An exposed arginine, with a leucine and a glutamate close by, sets charged and greasy surface side by side on the target, an SRPBCC family protein. The site is mostly β-strand, and the binder is a nanobody.

Target sequence: MRFGAAAAASSHNAVAGGRDVQVPRGDTGEDAHVRILLKLELDCPTELLADALQRPEAFRAVAGPLAEVRSLEPGGFPERWSPERPHRVEIRLLGMVPLGTQVIDGQYRDLGNGMHELRDRGYPESGLMAVMTTFEHTMVVSPLPGGRTLYRDQLELGAGLLTPFVWFGMWMFWQKRAFSMRQLADRLRNGQ

Starting nanobody: EVQLQASGGGLVQPGGSLRLSCAASGITSGIIETSWYRQAPGKQREVVATILRGGRTRYQDSVEGRFTISRDMAKNTVYLQMNSLKPEDTAVYFCNALKLGRGINDYWGQGTQVTVSS

Computed backbone of the complex, before any changes:
């Protein structure tokens, strides 16, 4: 099993603002960025994992307690992410140190044949997190024999000259994310 | 690496038809879906239609019944047949391929302009 890193923060797709693939200087017209990859074989049914990933509850469970995520919207968190309703959150390290605010725009697609995609097209809005000019988080889950799931997780980020430092911090978070995803899968397999 | 070439845009009257083409070249193994997106001025890019490796299709509600996505495996080309076009379909259309390998990679074609006007 290969691990790239773990991180707690959700992200946005900064390139959606009209600087997409149509920029002929694609390599030069986009922020330089790095990747963190996870590829995990999780012992739970794919449909249960796909459903859980669409819920703020799972997002908060996977991020916590290292990164506490608090809703900034009236009425708090919805039961499920709305693909058309971005949600503002505050991220706090260990519940104490504000890291900033972030817009979460979770977009879900049923790819068929048991495969599911969740992509966050939101963005870091303010605070320390806003040094990231590129932050794209994509997850794809697909069925494996025996009622198991192949979980692919890719975080792309860029912060200009700060990219190596931010990468390392996010890499550490993404190591915790890998561990937390295994715990989530175990709970789902056991009916919780 | 995958390169996508989108073509077939143009100016058409309401009720007319266009067919967009997205030709893929390079290492295309591992592509699990190909999609057409569109972006109207001042709006966010949105997915319009998707075809999976196995042939299953998905459509945005606003185009279902009017647009048809299809694939020619021999030419490595995905088509978007757009019928009963409306002014609100005016946008730049992009094709995208999602490929699974070491990572999860999106490959984008250049945009092709579709304009529906009287």
């Amino acid at each position: 099993m290969r691990f790239g890193a773990a991180a707690a923060a959700s992200s946005h797709n900064a390139v959606a603002g009209g600087r997409d693939v149509q920029v002929p200087r694609g390599d030069t017209g986009e922020d330089a960025h790095v990747r963190i990859l996870l590829k995990l074989e999780l012992d739970c049914p794919t449909e249960l994992l796909a459903d859980a990933l669409q819920r703020p509850e799972a997002f908060r469970a996977v991020a916590g307690p290292l990164a506490e995520v608090r809703s900034l919207e009236p009425g708090g968190f919805p039961e499920r992410w709305s693909p058309e309703r971005p949600h503002r959150v505050e991220i706090r390290l260990l519940g104490m140190v504000p890291l900033g605010t972030q817009v979460i725009d979770g977009q879900y697609r049923d790819l068929g044949n048991g495969m599911h995609e969740l992509r966050d097209r939101g963005y870091p809005e303010s605070g320390l997190m806003a040094v990231m000019t590129t932050f794209e988080h994509t997850m794809v889950v697909s069925p494996l024999p025996g009622g198991r799931t192949l979980y692919r997780d890719q975080l792309e980020l860029g912060a200009g000259l700060l990219t190596p430092f931010v990468w390392f911090g996010m890499w550490m978070f993404w190591q915790k994310r890998a561990f937390s995803m295994r715990q989530l899968a175990d709970r789902l397999r056991n009916g919780q | 690496e995958v390169q996508l070439q989108a073509s077939g845009g143009g100016l058409v009257q309401p009720g007319g038809s266009l067919r967009l083409s997205c030709a893929a070249s390079g290492i295309t193994s591992g592509i699990i879906e190909t999609s057409w997106y569109r972006q109207a001025p001042g709006k966010q890019r949105e997915v319009v239609a998707t075809i999976l490796r196995g042939g299953r299709t998905r459509y945005q509600d606003s185009v279902e019944g009017r647009f048809t996505i299809s694939r020619d495996m021999a030419k490595n080309t995905v088509y978007l047949q757009m019928n009963s076009l409306k002014p609100e379909d005016t946008a730049v259309y992009f094709c995208n391929a999602l490929k699974l390998g070491r990572g999860i990679n999106d490959y984008w074609g250049q945009g092709t302009q579709v304009t529906v006007s009287s």

Numbering is sequential along each chain and follows no antibody scheme. All structures and effects here come from computational prediction, not measurement.

## Mutant 1

What do I32H in CDR1 and I104V and N105H in CDR3 do to the starting nanobody?

Result: Predicted affinity decreases sharply, and the start remains the current lead. There, binder I32 rests on target L111 and M115, binder I104 on target T138, V140, R152 and Q154, and binder N105 hydrogen-bonds to target R35. The mutant cannot be placed reliably. Poorer hydrophobic packing is plausible, but no single replacement can be blamed.

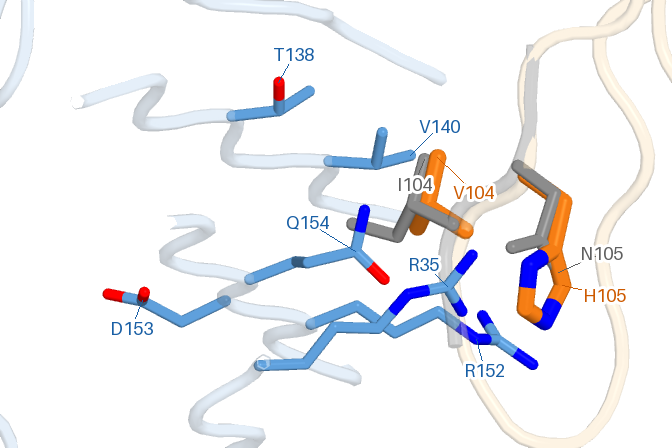
I104V and N105H on the earlier pose near target R35, V140 and Q154, with old side chains gray, new ones orange and target residues blue. These views use one predicted model apiece and draw its polar contacts as dashes; only those that persist from model to model count as bonds in the text.

## Mutant 2

How does E33L, from acidic to hydrophobic in CDR1, affect the complex?

Result: It is predicted to stabilize the complex and is carried forward. The glutamate forms a salt bridge with target R109 but lies near the like charge of target E117. Leucine instead packs against target R109 and L111, so relieved repulsion and nonpolar contact may outweigh the lost bridge. The pose also shifts: binder R58 gains a salt bridge to target D110, while binder Y37 loses its hydrogen bond to target R109.

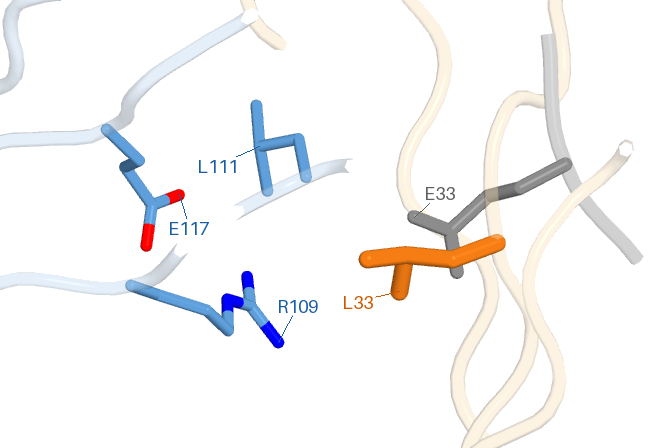
E33L beside target R109, L111 and E117.

## Mutant 3

What follows from L33M, R56F and G101D, one replacement in each CDR?

Result: A large decrease in predicted affinity leaves the current lead in place. With no dependable pose, the cause is uncertain. Methionine may disturb packing on target R109 and L111, phenylalanine cannot keep the salt bridge to target D110, and aspartate may strain a backbone that hydrogen-bonds to target R152.

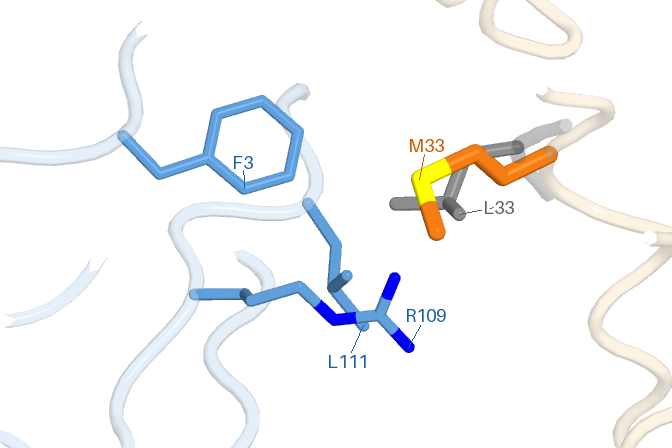
L33M with target F3, R109 and L111.

## Mutant 4

How does the current lead respond to S29P in CDR1 with I104A and D106E in CDR3?

Result: The set is predicted to destabilize the complex greatly and is dropped. Binder S29 has no steady contact, but I104 covers the target patch around V140, and binder D106 pairs with target R119. Alanine would cover less, and glutamate would move the charge, though the uncertain pose confirms neither idea.

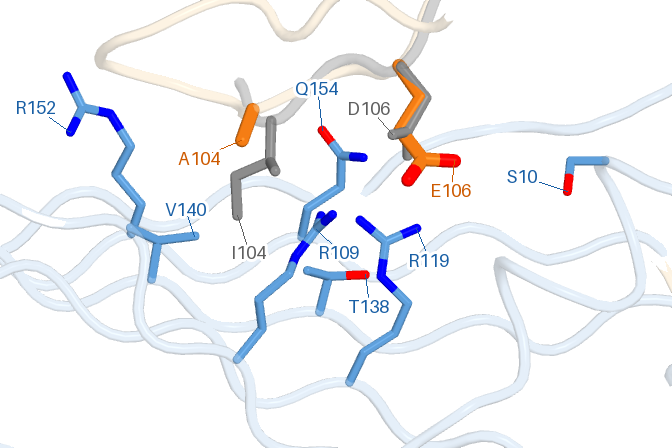
I104A and D106E on the earlier pose, near target R119, T138, V140 and R152.

## Mutant 5

What is the effect of putting a charge into CDR1 with I32R?

Result: Predicted affinity is about the same, so isoleucine stays. Arginine still lies against target M115 and exchanges packing on target L111 for a hydrogen bond to its backbone. In the shifted pose, binder G101 loses its backbone bond to target R152. Gains and losses seem to balance.

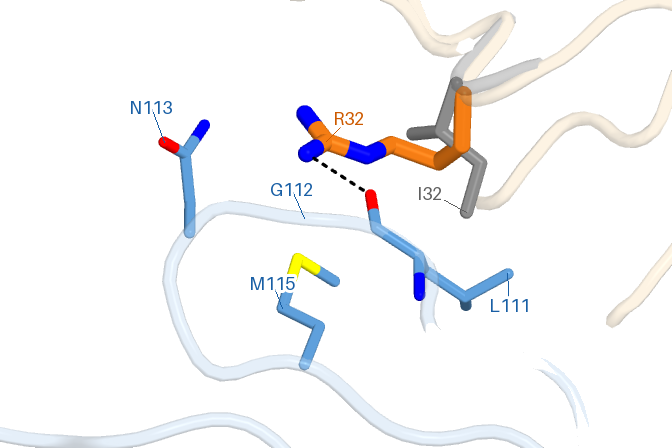
I32R near target L111 and M115, with the old binder overlaid on the new pose.

## Mutant 6

Does T28I, also in CDR1, alter predicted affinity?

Result: It hardly changes, and the current lead stands. Although the pose shifts, neither threonine nor isoleucine touches the target consistently, which probably explains the indifference.

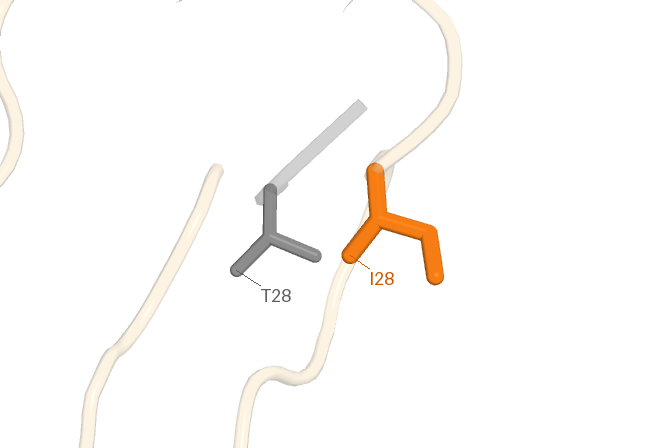
T28I, with no target residue near enough to draw.

## Mutant 7

What happens when L98D brings an acid into CDR3?

Result: Predicted affinity decreases steeply, and the replacement is discarded. Leucine lies against target L111, whereas the mutant has no reliable pose. Aspartate would presumably give up that nonpolar contact and put a negative charge near target E117.

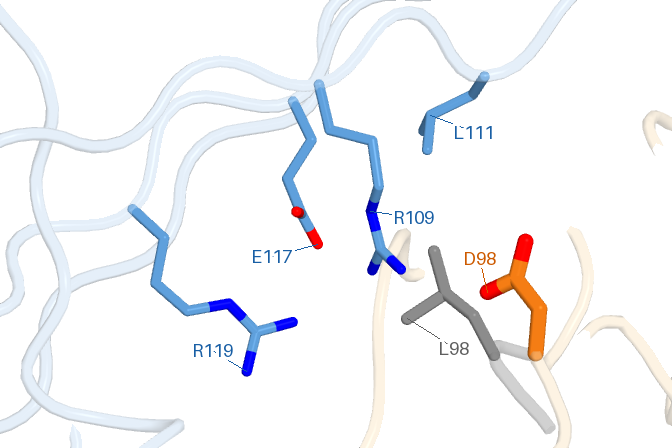
L98D on the earlier pose, with target R109, L111 and E117.

## Mutant 8

How does an aromatic ring at the same position, L98Y, fare?

Result: Predicted affinity increases greatly, making this the current lead. Tyrosine keeps the contact with target L111, reaches target R109 and E117, and hydrogen-bonds to the latter. A broad ring tipped with a hydroxyl appears to suit this mixed surface. As the pose adjusts, binder R53 gains a backbone hydrogen bond to target N113, and binder G101 loses its bond to target R152.

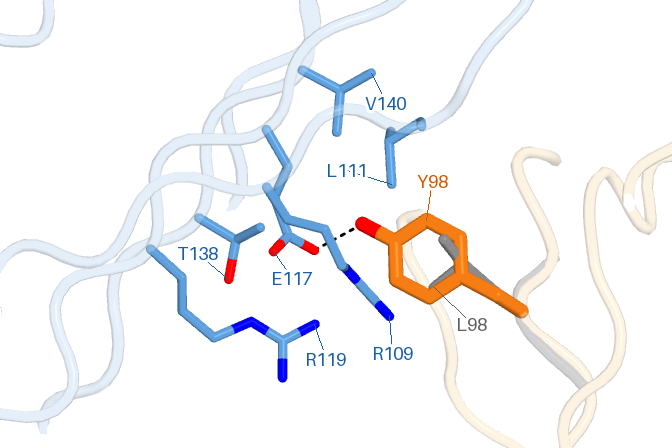
L98Y among target R109, L111 and E117, with the old binder overlaid on the new pose.

## Mutant 9

What does swapping a CDR3 acid for its amide, D106N, do?

Result: It is predicted to destabilize the complex severely, so the current lead is unchanged. Aspartate forms a salt bridge with target R119. Asparagine has a similar shape but no charge, which suggests that the pairing matters in this design, although the mutant yields no trustworthy pose.

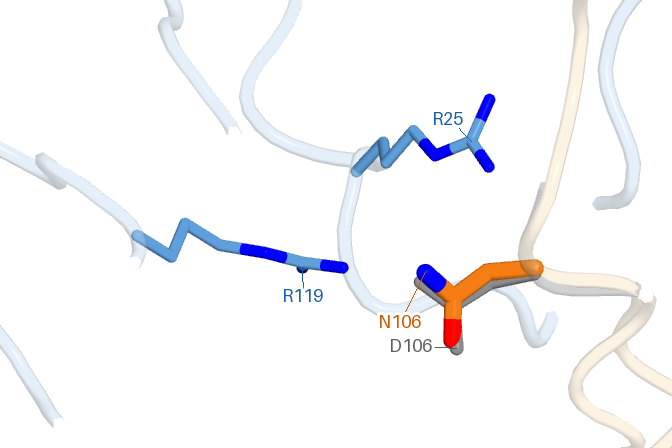
D106N on the earlier pose, near target R25 and R119.

## Mutant 10

What if D106N comes with S35E in CDR1 and K99D in CDR3?

Result: Predicted affinity increases, and all three join the current lead. Binder E35 forms a salt bridge with target R109, where serine has no steady contact. Binder N106 only grazes target A5 and R119, and position 99 makes no lasting contact before or after. In the shifted pose, binder I104 reaches target M139 and binder Y98 leaves target R109. The new bridge may compensate for the lost one, but the replacements' shares are not separated.

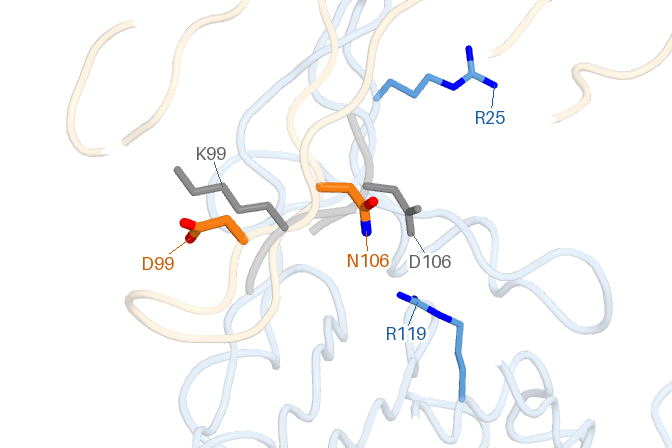
D106N and K99D, with target R25 and R119.

## Mutant 11

How does a shorter, neutral side chain in CDR2, R53T, compare?

Result: The predicted stability of the complex is essentially unchanged, and arginine is retained. Both residues hydrogen-bond to target N113 through the backbone, so the side chain probably matters little.

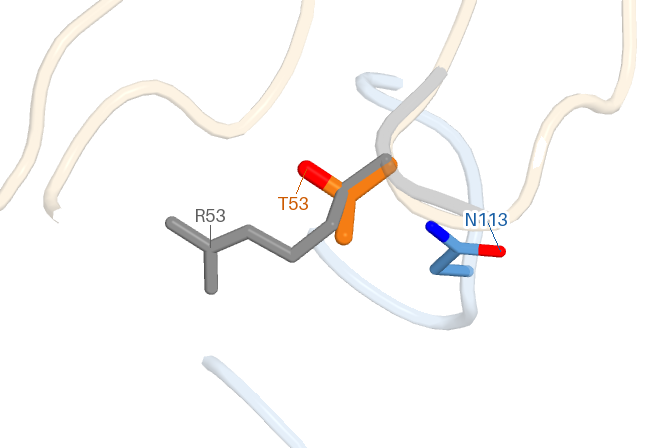
R53T beside target N113, with the old binder overlaid on the new pose.

## Mutant 12

What comes of combining Y98W, L100I and G103P in CDR3?

Result: Together they are predicted to destabilize the complex strongly, and none is kept. Tryptophan lacks the hydroxyl that tyrosine offers target E117, isoleucine changes the shape presented to target V140 and R152, and proline restricts a loop that skims target R35, L37 and Q154. Without a credible pose, any of these could be responsible.

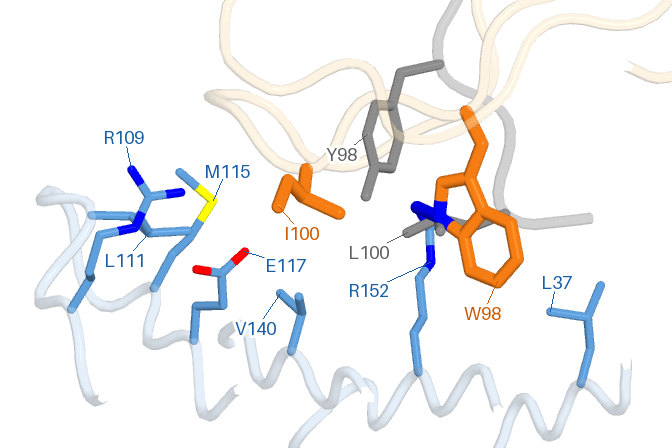
Y98W and L100I with target L111, E117, V140 and R152.

## Mutant 13

What does Y98L, restoring the original CDR3 residue, do in the current lead?

Result: Predicted affinity decreases, so tyrosine stays. Leucine still touches target L111 but loses the packing and hydrogen bond with target E117, and binder R53 lets go of target N113. New hydrogen bonds from binder Y37 and N106 to target R109 apparently do not make up the difference.

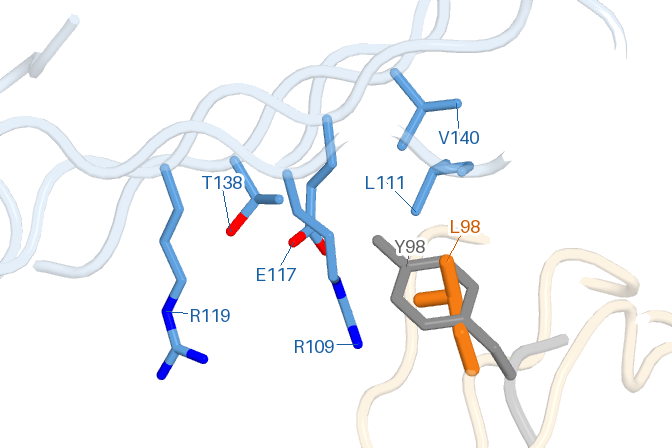
Y98L near target R109, L111 and E117.

## Mutant 14

How do L52E in CDR2 and Y98V and L100W in CDR3 act together?

Result: The current lead holds, as predicted affinity decreases by a wide margin. Glutamate puts charge where leucine meets target G112, valine is probably too short to reach target E117, and tryptophan may crowd target V140 and R152. These remain guesses, since the mutant has no well-defined pose.

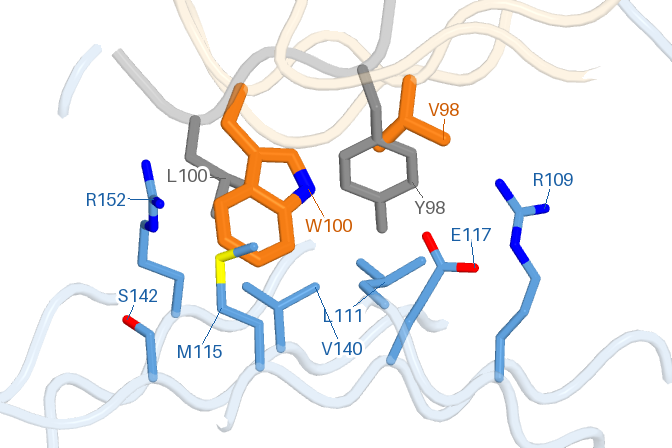
L100W and Y98V with target L111, E117, V140 and R152.

## Mutant 15

What is the effect of reversing a CDR1 charge with E35K?

Result: Lysine is predicted to destabilize the complex greatly and is not adopted. No reliable pose emerges, but the likely cause is that a salt bridge with target R109 gives way to repulsion between positive charges.

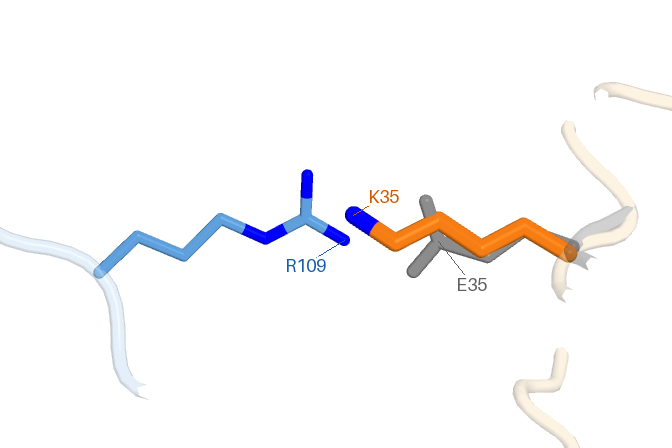
E35K on the earlier pose, beside target R109.

## What the predictions favor

The best design is mutant 10, which carries E33L, S35E, L98Y, K99D and D106N. Its interface is confidently modelled, and its predicted affinity is far above that of the start.

Final nanobody: EVQLQASGGGLVQPGGSLRLSCAASGITSGIILTEWYRQAPGKQREVVATILRGGRTRYQDSVEGRFTISRDMAKNTVYLQMNSLKPEDTAVYFCNAYDLGRGINNYWGQGTQVTVSS

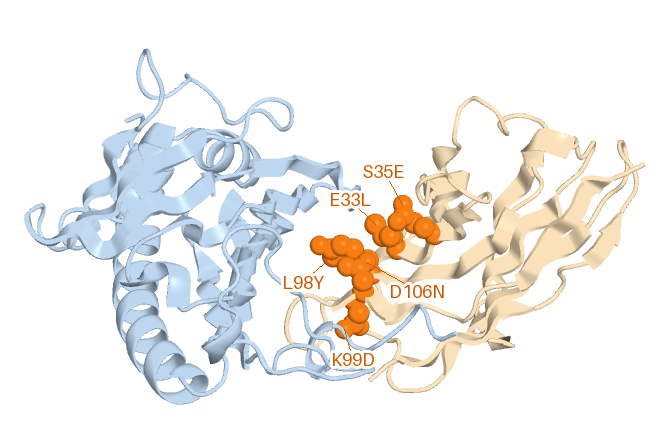
The final complex, with the target pale blue, the binder pale orange and side chains that differ from the start as orange spheres.

The predictions favor nonpolar cover for target L111, supplied by binder I32 and L33, although position 32 also accepts arginine. They prefer tyrosine at binder 98, spanning target L111 and E117, and glutamate at binder 35, facing target R109. Binder L100 and I104 provide aliphatic packing around target V140 and R152, though both are only replaced in combinations. Binder R58 and N105 add polar links to target D110 and R35, respectively.

The predictions argue against lysine at binder 35, an acid at 33 or 98 near target E117 and, less certainly, a smaller side chain at 104. Neutralizing binder 106 is best avoided on its own, since it is favored only alongside S35E and K99D.